# Nanobody mutations against an aromatic patch on DNA primase

A tyrosine sat in the middle of this binding site, on a strand of DNA primase from Gammaproteobacteria, with two phenylalanines and a histidine nearby. The binder was a nanobody.

Target sequence: MAGRIPRTFIDDLITRVDIVDLIDNYVSLRKSGRNYTALCPFHNEKTPSFTVSSDKQFYYCFGCGAHGTAITFLMNYAHLNFPSHQNPHIRCQRQT

Starting nanobody: EVQLVESGGGLVQAGGSLRLSCVASGITVEDYLLAWYRQPPGNERDWVATIWEDKIGYADSVKGRFTVSRDNAKNTLYLQMNSLEPEDTATYYCWDFQNNIWGQGTLVTVSS

Folding the sequences together gives this model.
Amino acid sequence: MAGRIPRTFIDDLITRVDIVDLIDNYVSLRKSGRNYTALCPFHNEKTPSFTVSSDKQFYYCFGCGAHGTAITFLMNYAHLNFPSHQNPHIRCQRQT
Amino acid sequence: EVQLVESGGGLVQAGGSLRLSCVASGITVEDYLLAWYRQPPGNERDWVATIWEDKIGYADSVKGRFTVSRDNAKNTLYLQMNSLEPEDTATYYCWDFQNNIWGQGTLVTVSS
Repeated sequence: MAGRIPRTFIDDLITRVDIVDLIDNYVSLRKSGRNYTALCPFHNEKTPSFTVSSDKQFYYCFGCGAHGTAITFLMNYAHLNFPSHQNPHIRCQRQT
Repeated sequence: EVQLVESGGGLVQAGGSLRLSCVASGITVEDYLLAWYRQPPGNERDWVATIWEDKIGYADSVKGRFTVSRDNAKNTLYLQMNSLEPEDTATYYCWDFQNNIWGQGTLVTVSS
């Protein structure tokens, strides 16, 4: 039984977290049409380019390419404040 | 099944221009977040540009020289590359963020 948590259960748990509500705890989101915007926490800018889609449940920064889901946001945001490990997204990395 | 097929790469002189195409199937380019990335020889993939809805973003290194656009009727994403420099030499990839699908890439070589 140990280590038998199904991947589908983990995926279901992640999809139950509303990304807008989660991110709004950390950055000041403003509604912009169907989406929400803010200044990006992952790079310096004066014009909001950090976009959060409520419908699609993702974020994407059009200024630096930072992106992810609710969980990815938490991991990357924690890395900004406690940078002791890899920082795969701030450099616009992608898997091959 | 989602597929992305890049084309339009080739050899070009510095200062020249190329237009890359990314033909999509299984998604609509109008509705999906699509990006251009590039991988210089021996290096990691770097973000180039992204388009989603009415938003477009560019990496600082290409801003003002590259333009991303869509043709919804042809379900195609374009990258217009002007004022090309040798540092733009790379394999260029189209990426569907939402499905995490990459195209096969198209090679651009910029010579002096």

Numbering runs sequentially along each chain, without an antibody scheme. All structures and outcomes were computed rather than measured, with each effect judged by comparing predicted interfaces.

That tyrosine was the target's Y60, flanked by F58, F62 and H67. Every mutation below was made in the nanobody, on the current lead, which began as the starting design.

## 1. Positions 50 and 57

Changing T to Y at position 50 and G to L at position 57 sharply reduced predicted binding. In CDR2, T50 had hydrogen-bonded to the target's Y60, while G57 grazed its F62. The variant could not be placed reliably, perhaps because the larger side chains crowded those rings.

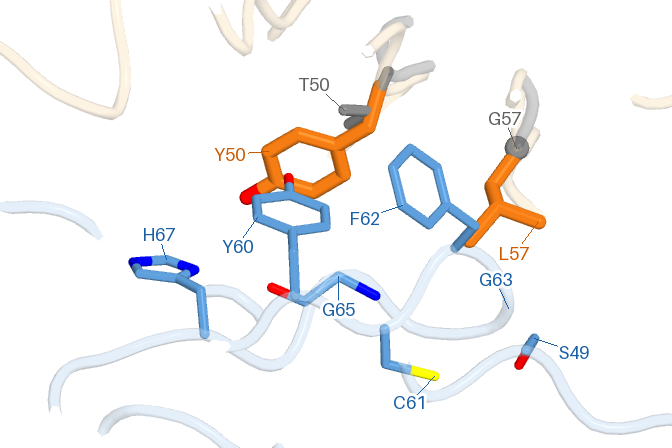
T to Y at position 50 and G to L at position 57, overlaid on the earlier pose near Y60 and F62, with old side chains gray, new ones orange and target residues blue. Here and below, any dashes link polar atoms that lie close in one sampled model; only those that persist from model to model count as bonds in the text.

## 2. Positions 51 and 97

With I to L at position 51 and F to Y at position 97, the design ranked worse. I51 had only brushed the target's F62, whereas F97 in CDR3 lay against its F58, Y60 and H67. The new binding mode was uncertain, so contacts could not explain the loss.

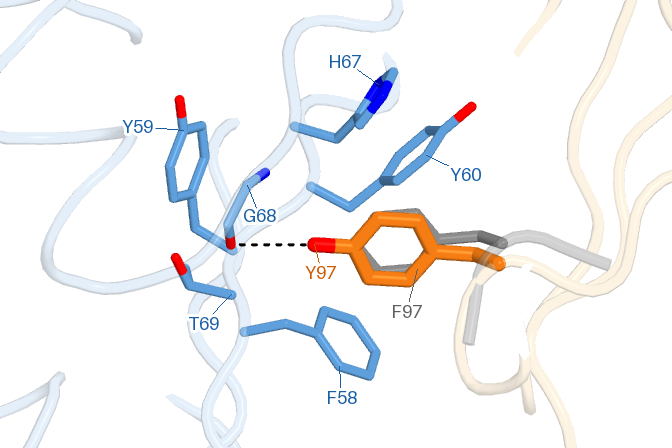
F to Y at position 97, near the target's F58, Y60 and H67.

## 3. Position 53

E to N at position 53 was predicted to be harmful. This CDR2 glutamate had formed a salt bridge with the target's R34 and a hydrogen bond with its N35. No dependable pose emerged, suggesting that the charge, which asparagine lacks, helped anchor the starting design.

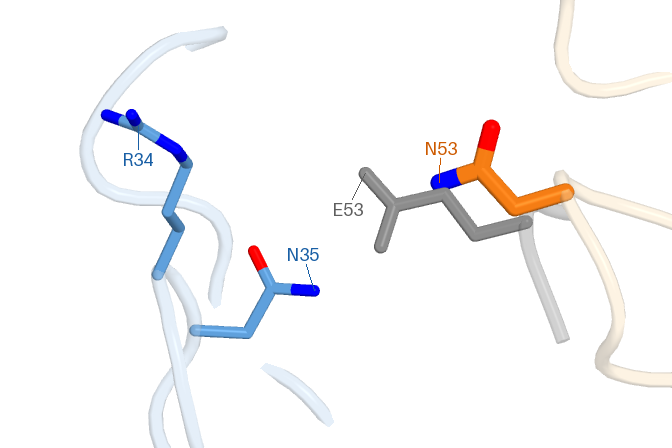
E to N at position 53, beside the target's R34 and N35.

## 4. Positions 98 and 100

The mutations Q to I at position 98 and N to H at position 100 made the modelled interface deteriorate badly. In CDR3, Q98 had rested on the target's F58, and N100 had no steady partner. Branched isoleucine may have fitted poorly, but the docking was too uncertain to tell.

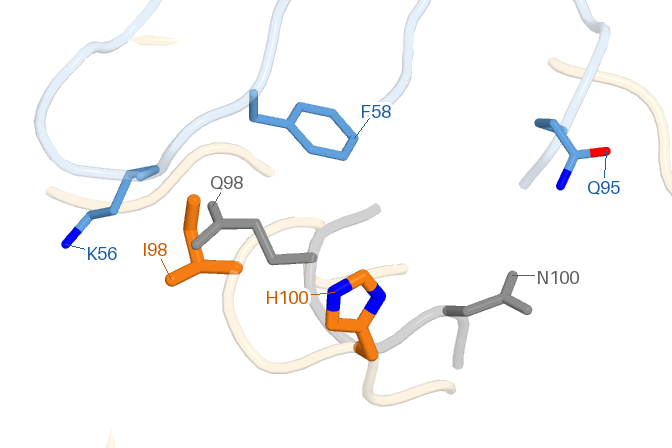
Q to I at position 98 and N to H at position 100, with the target's K56, F58 and Q95.

## 5. Positions 52 and 98

A variant carrying W to L at position 52 and Q to L at position 98 ranked far worse. W52 in CDR2 had covered the target's N35, T51, S53, F58 and F62. Leucine offers less surface and no side-chain hydrogen bonds in exchange, which may explain why no convincing complex appeared.

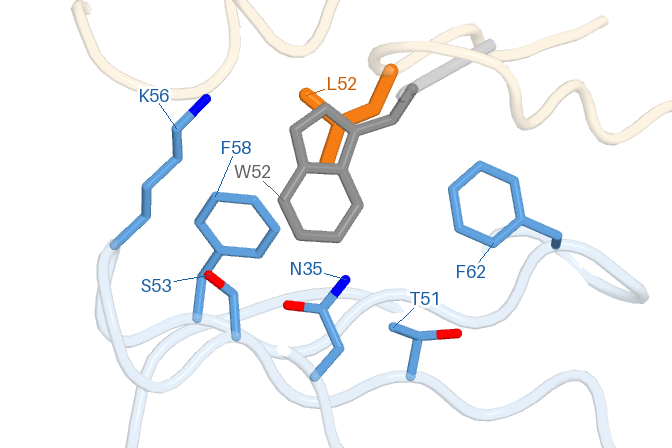
W to L at position 52, near the target's N35, T51, F58 and F62.

## 6. Position 97

F to G at position 97 greatly reduced predicted binding. Glycine removed the ring that had met the target's F58, Y60 and H67, and the placement became unreliable. This position probably needed a side chain to fill that space.

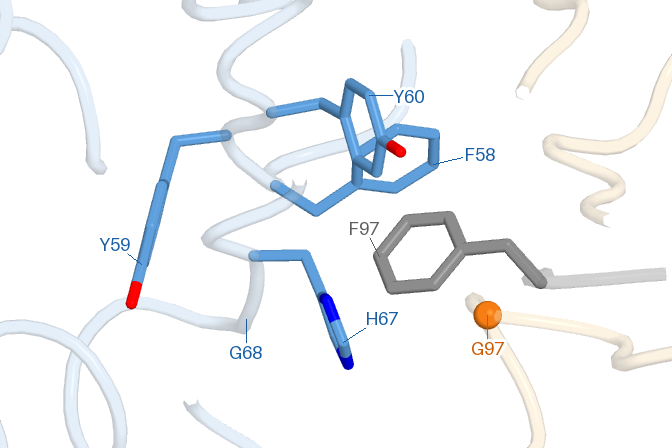
F to G at position 97, facing the target's F58, Y60 and H67.

## 7. Positions 33 and 100

After L to H at position 33 and N to F at position 100, the modelled interface deteriorated severely. L33 in CDR1 had nestled against the target's F58 and Y60. A more polar histidine may have suited those rings less, though no trustworthy pose supported this.

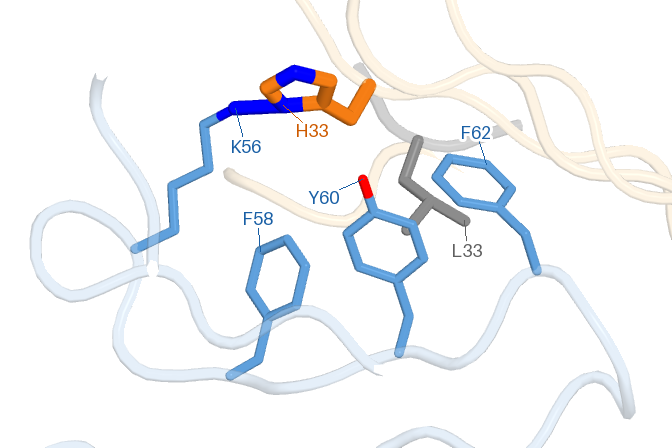
L to H at position 33, beside the target's F58 and Y60.

## 8. Positions 50 and 55

Combining T to E at position 50 with K to S at position 55 was predicted to be very harmful. T50 had sat against the target's Y60 and F62, and K55 along its T51 and F62. Burying a charge and shortening the lysine could each have left the pose unresolved.

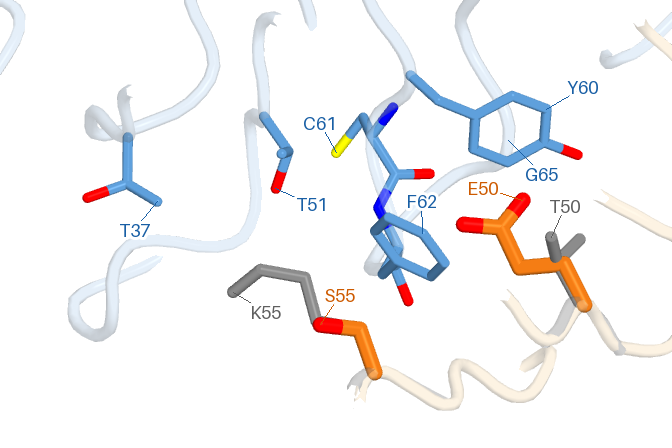
T to E at position 50 and K to S at position 55, overlaid on the earlier pose near the target's T51, Y60 and F62.

## 9. Positions 33 and 51

L to V at position 33 plus I to Y at position 51 ranked far worse. Valine may have fallen short of the target's F58 and Y60, or tyrosine may have distorted CDR2 near its F62. The uncertain model could not distinguish these possibilities.

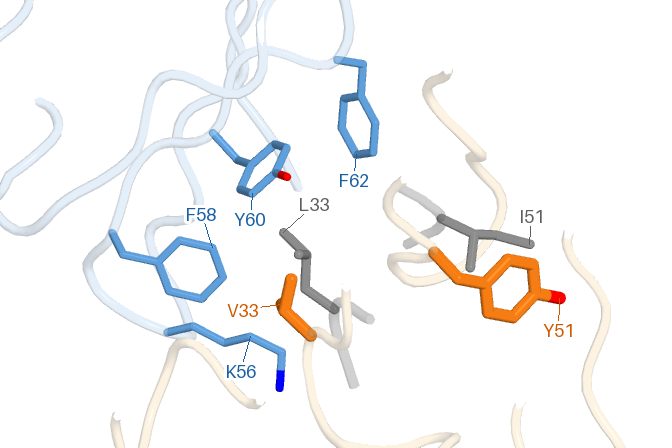
L to V at position 33 and I to Y at position 51, with the target's F58, Y60 and F62.

## 10. Positions 58 and 97

With Y to R at position 58 and F to W at position 97, predicted binding fell steeply. The nanobody's Y58 had only skimmed the target's F62 and G63. No reliable arrangement emerged, possibly because tryptophan was too large for the space by the target's F58 and H67.

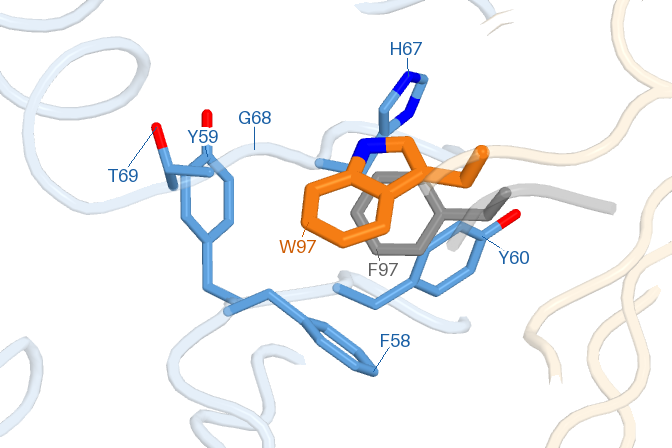
F to W at position 97, near the target's F58, Y60 and H67.

## 11. Positions 52 and 97

Changing W to E at position 52 and F to Y at position 97 improved predicted binding, and this variant became the current lead. E52 exchanged tryptophan's broad coverage for hydrogen bonds to the target's N35 and Y60 and a salt bridge with its K56, while touching Y60 and F62. Y97 met the target's F58 and H67, but no longer Y60.

The pose shifted: Q98 reached the target's K56, T50 let go of its Y60, and E53 lost the hydrogen bond to its N35. Y97 had also appeared in variant 2, so the new polar contacts of E52 were the likelier cause, although neither mutation was tested alone.

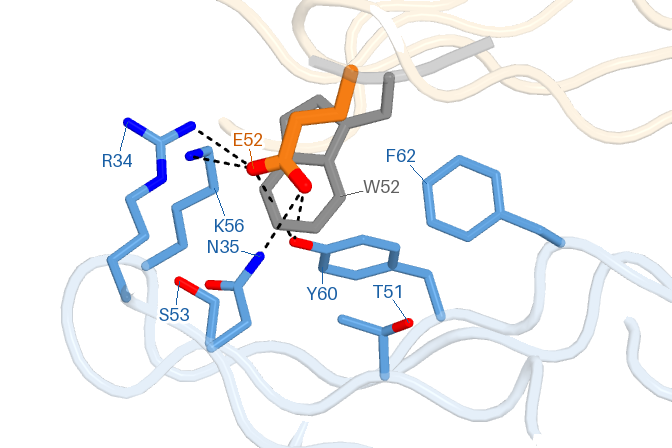
W to E at position 52, among the target's N35, K56, Y60 and F62.

## 12. Position 97

Y to M at position 97 improved the modelled interface and was carried forward. Methionine touched the same target residues, F58 and H67, so the contacts did not explain the gain. Its flexible, nonpolar chain may have fitted between the rings more comfortably.

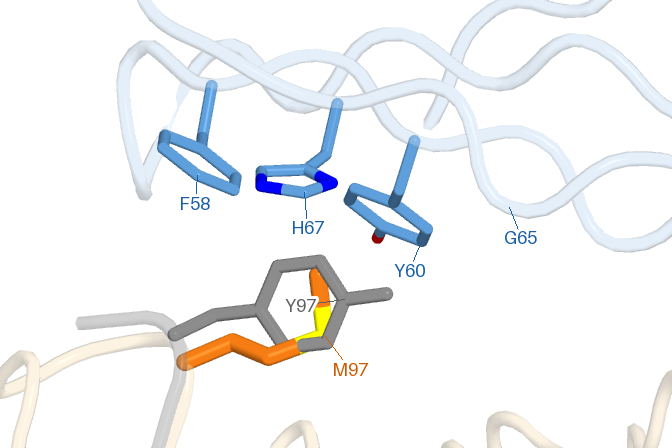
Y to M at position 97, with the target's F58 and H67.

## 13. Positions 33 and 56

L to E at position 33 together with I to Y at position 56 ranked far worse. L33 had contacted the target's K56, F58 and Y60, while the nanobody's I56 lay at the fringe of F62. The pose became doubtful, perhaps because a charge beside the rings cost more than the nearby lysine could repay.

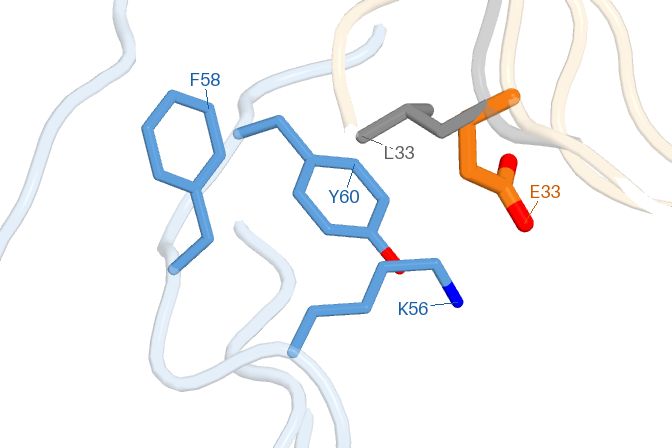
L to E at position 33, overlaid on the earlier pose by the target's K56, F58 and Y60.

## 14. Positions 33 and 97

Introducing L to I at position 33 and M to W at position 97 was predicted to be strongly harmful. Both sites had touched the target's F58, and the variant had no credible placement. As in variant 10, tryptophan may have been too bulky, though isoleucine's different branching could also have mattered.

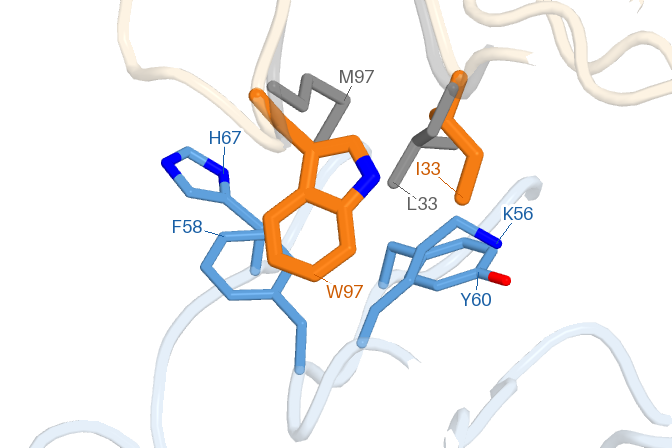
L to I at position 33 and M to W at position 97, overlaid on the earlier pose near the target's F58, Y60 and H67.

## 15. Positions 50 and 52

With T to D at position 50 and E to D at position 52, the modelled interface deteriorated sharply and lost its defined pose. The shorter D52 may not have reached the target's N35, K56 and Y60. D50 also added a second acid nearby, where threonine had touched the target's F62.

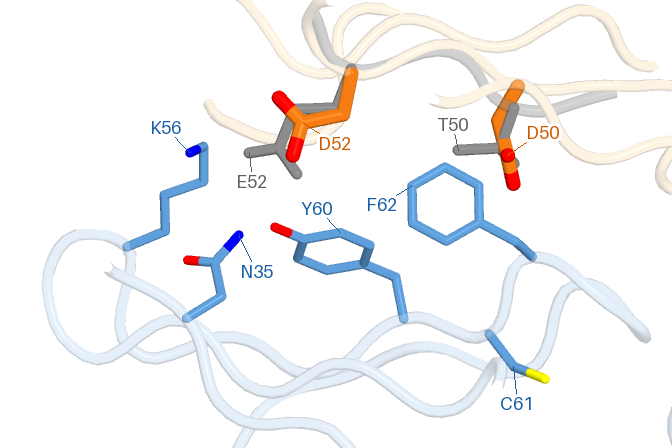
T to D at position 50 and E to D at position 52, overlaid on the earlier pose near the target's K56, Y60 and F62.

## 16. Positions 32 and 98

The pair Y to D at position 32 and Q to F at position 98 ranked better and gave the next current lead. Position 32 in CDR1 had no steady contact before or after. Q98 had touched only the target's K56, whereas F98 also reached its F58 and Y60.

Meanwhile, L33 lost contact with the target's K56, and E52 lost its bonds to N35 and K56. The added aromatic packing plausibly outweighed these losses, though D32 may have contributed indirectly.

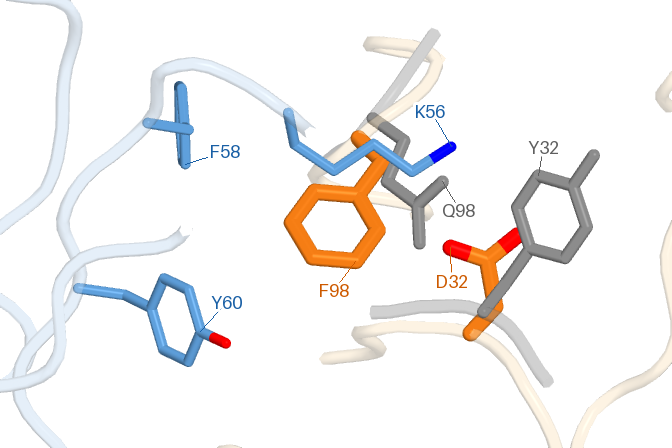
Q to F at position 98 and Y to D at position 32, with the target's K56, F58 and Y60.

## 17. Positions 95 and 98

W to Y at position 95 with F to D at position 98 reduced predicted binding. Y95 in CDR3 kept tryptophan's contact with the target's H67. D98 gained a salt bridge with the target's K56 but gave up F58 and Y60, apparently a poor trade, although the smaller ring at 95 may share the blame.

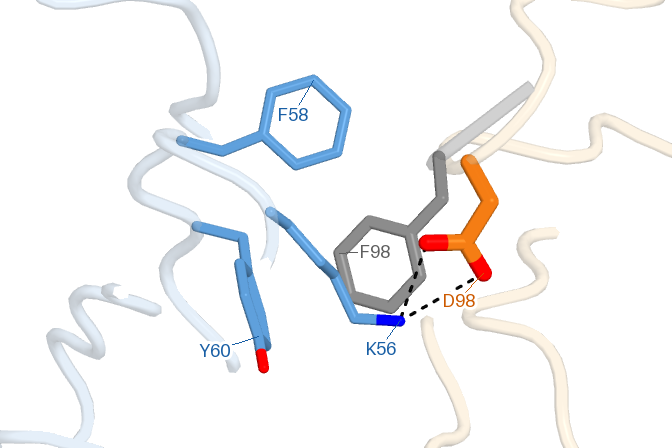
F to D at position 98, near the target's K56, F58 and Y60.

## 18. Positions 52 and 98

A variant with E to F at position 52 and F to E at position 98 ranked worse. F52 lay against the target's K56, F58 and F62, without glutamate's hydrogen bond to Y60. E98 formed a salt bridge with the target's K56 and touched its F58.

The pose shifted, and E53 regained its hydrogen bond to the target's N35. Both mutated positions had lost Y60, which may explain the decline.

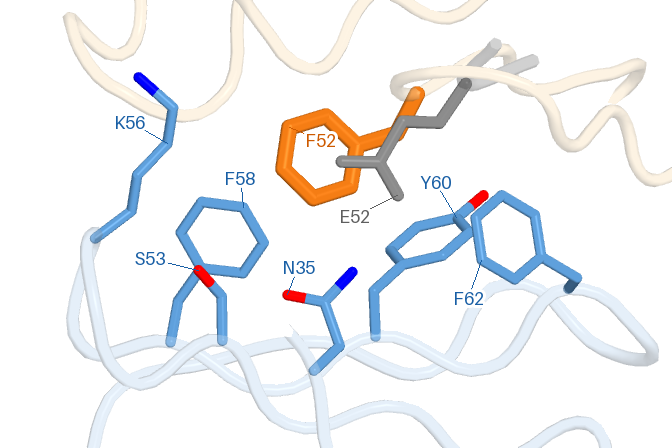
E to F at position 52, among the target's K56, F58, Y60 and F62.

## What the target wanted

Variant 16 was the best overall, carrying D32, E52, M97 and F98. It ranked far better than the start, with moderate confidence in its predicted interface.

Final nanobody: EVQLVESGGGLVQAGGSLRLSCVASGITVEDDLLAWYRQPPGNERDWVATIEEDKIGYADSVKGRFTVSRDNAKNTLYLQMNSLEPEDTATYYCWDMFNNIWGQGTLVTVSS

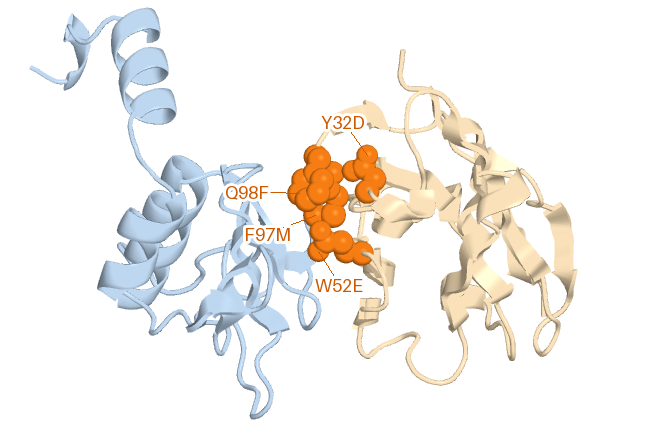
The final complex, with the target pale blue, the nanobody pale orange and side chains that differ from the start as orange spheres.

The predictions favored nonpolar coverage of the target's rings: leucine at 33 and phenylalanine at 98 against F58 and Y60, and methionine at 97 against F58 and H67. Glutamate at 52 supplied a hydrogen bond to the target's Y60. Around these, the nanobody's T50 and K55 met F62, and its W95 met H67. In the framework, W47 covered the target's F62 to G65, and Y37 touched its T96.

The predictions disfavored glycine at 97 and, in the starting design, asparagine at 53. Evidence from paired mutations also argued against replacing L33 or T50, using tryptophan at 97, or trading the ring at 98 for a salt bridge with the target's K56.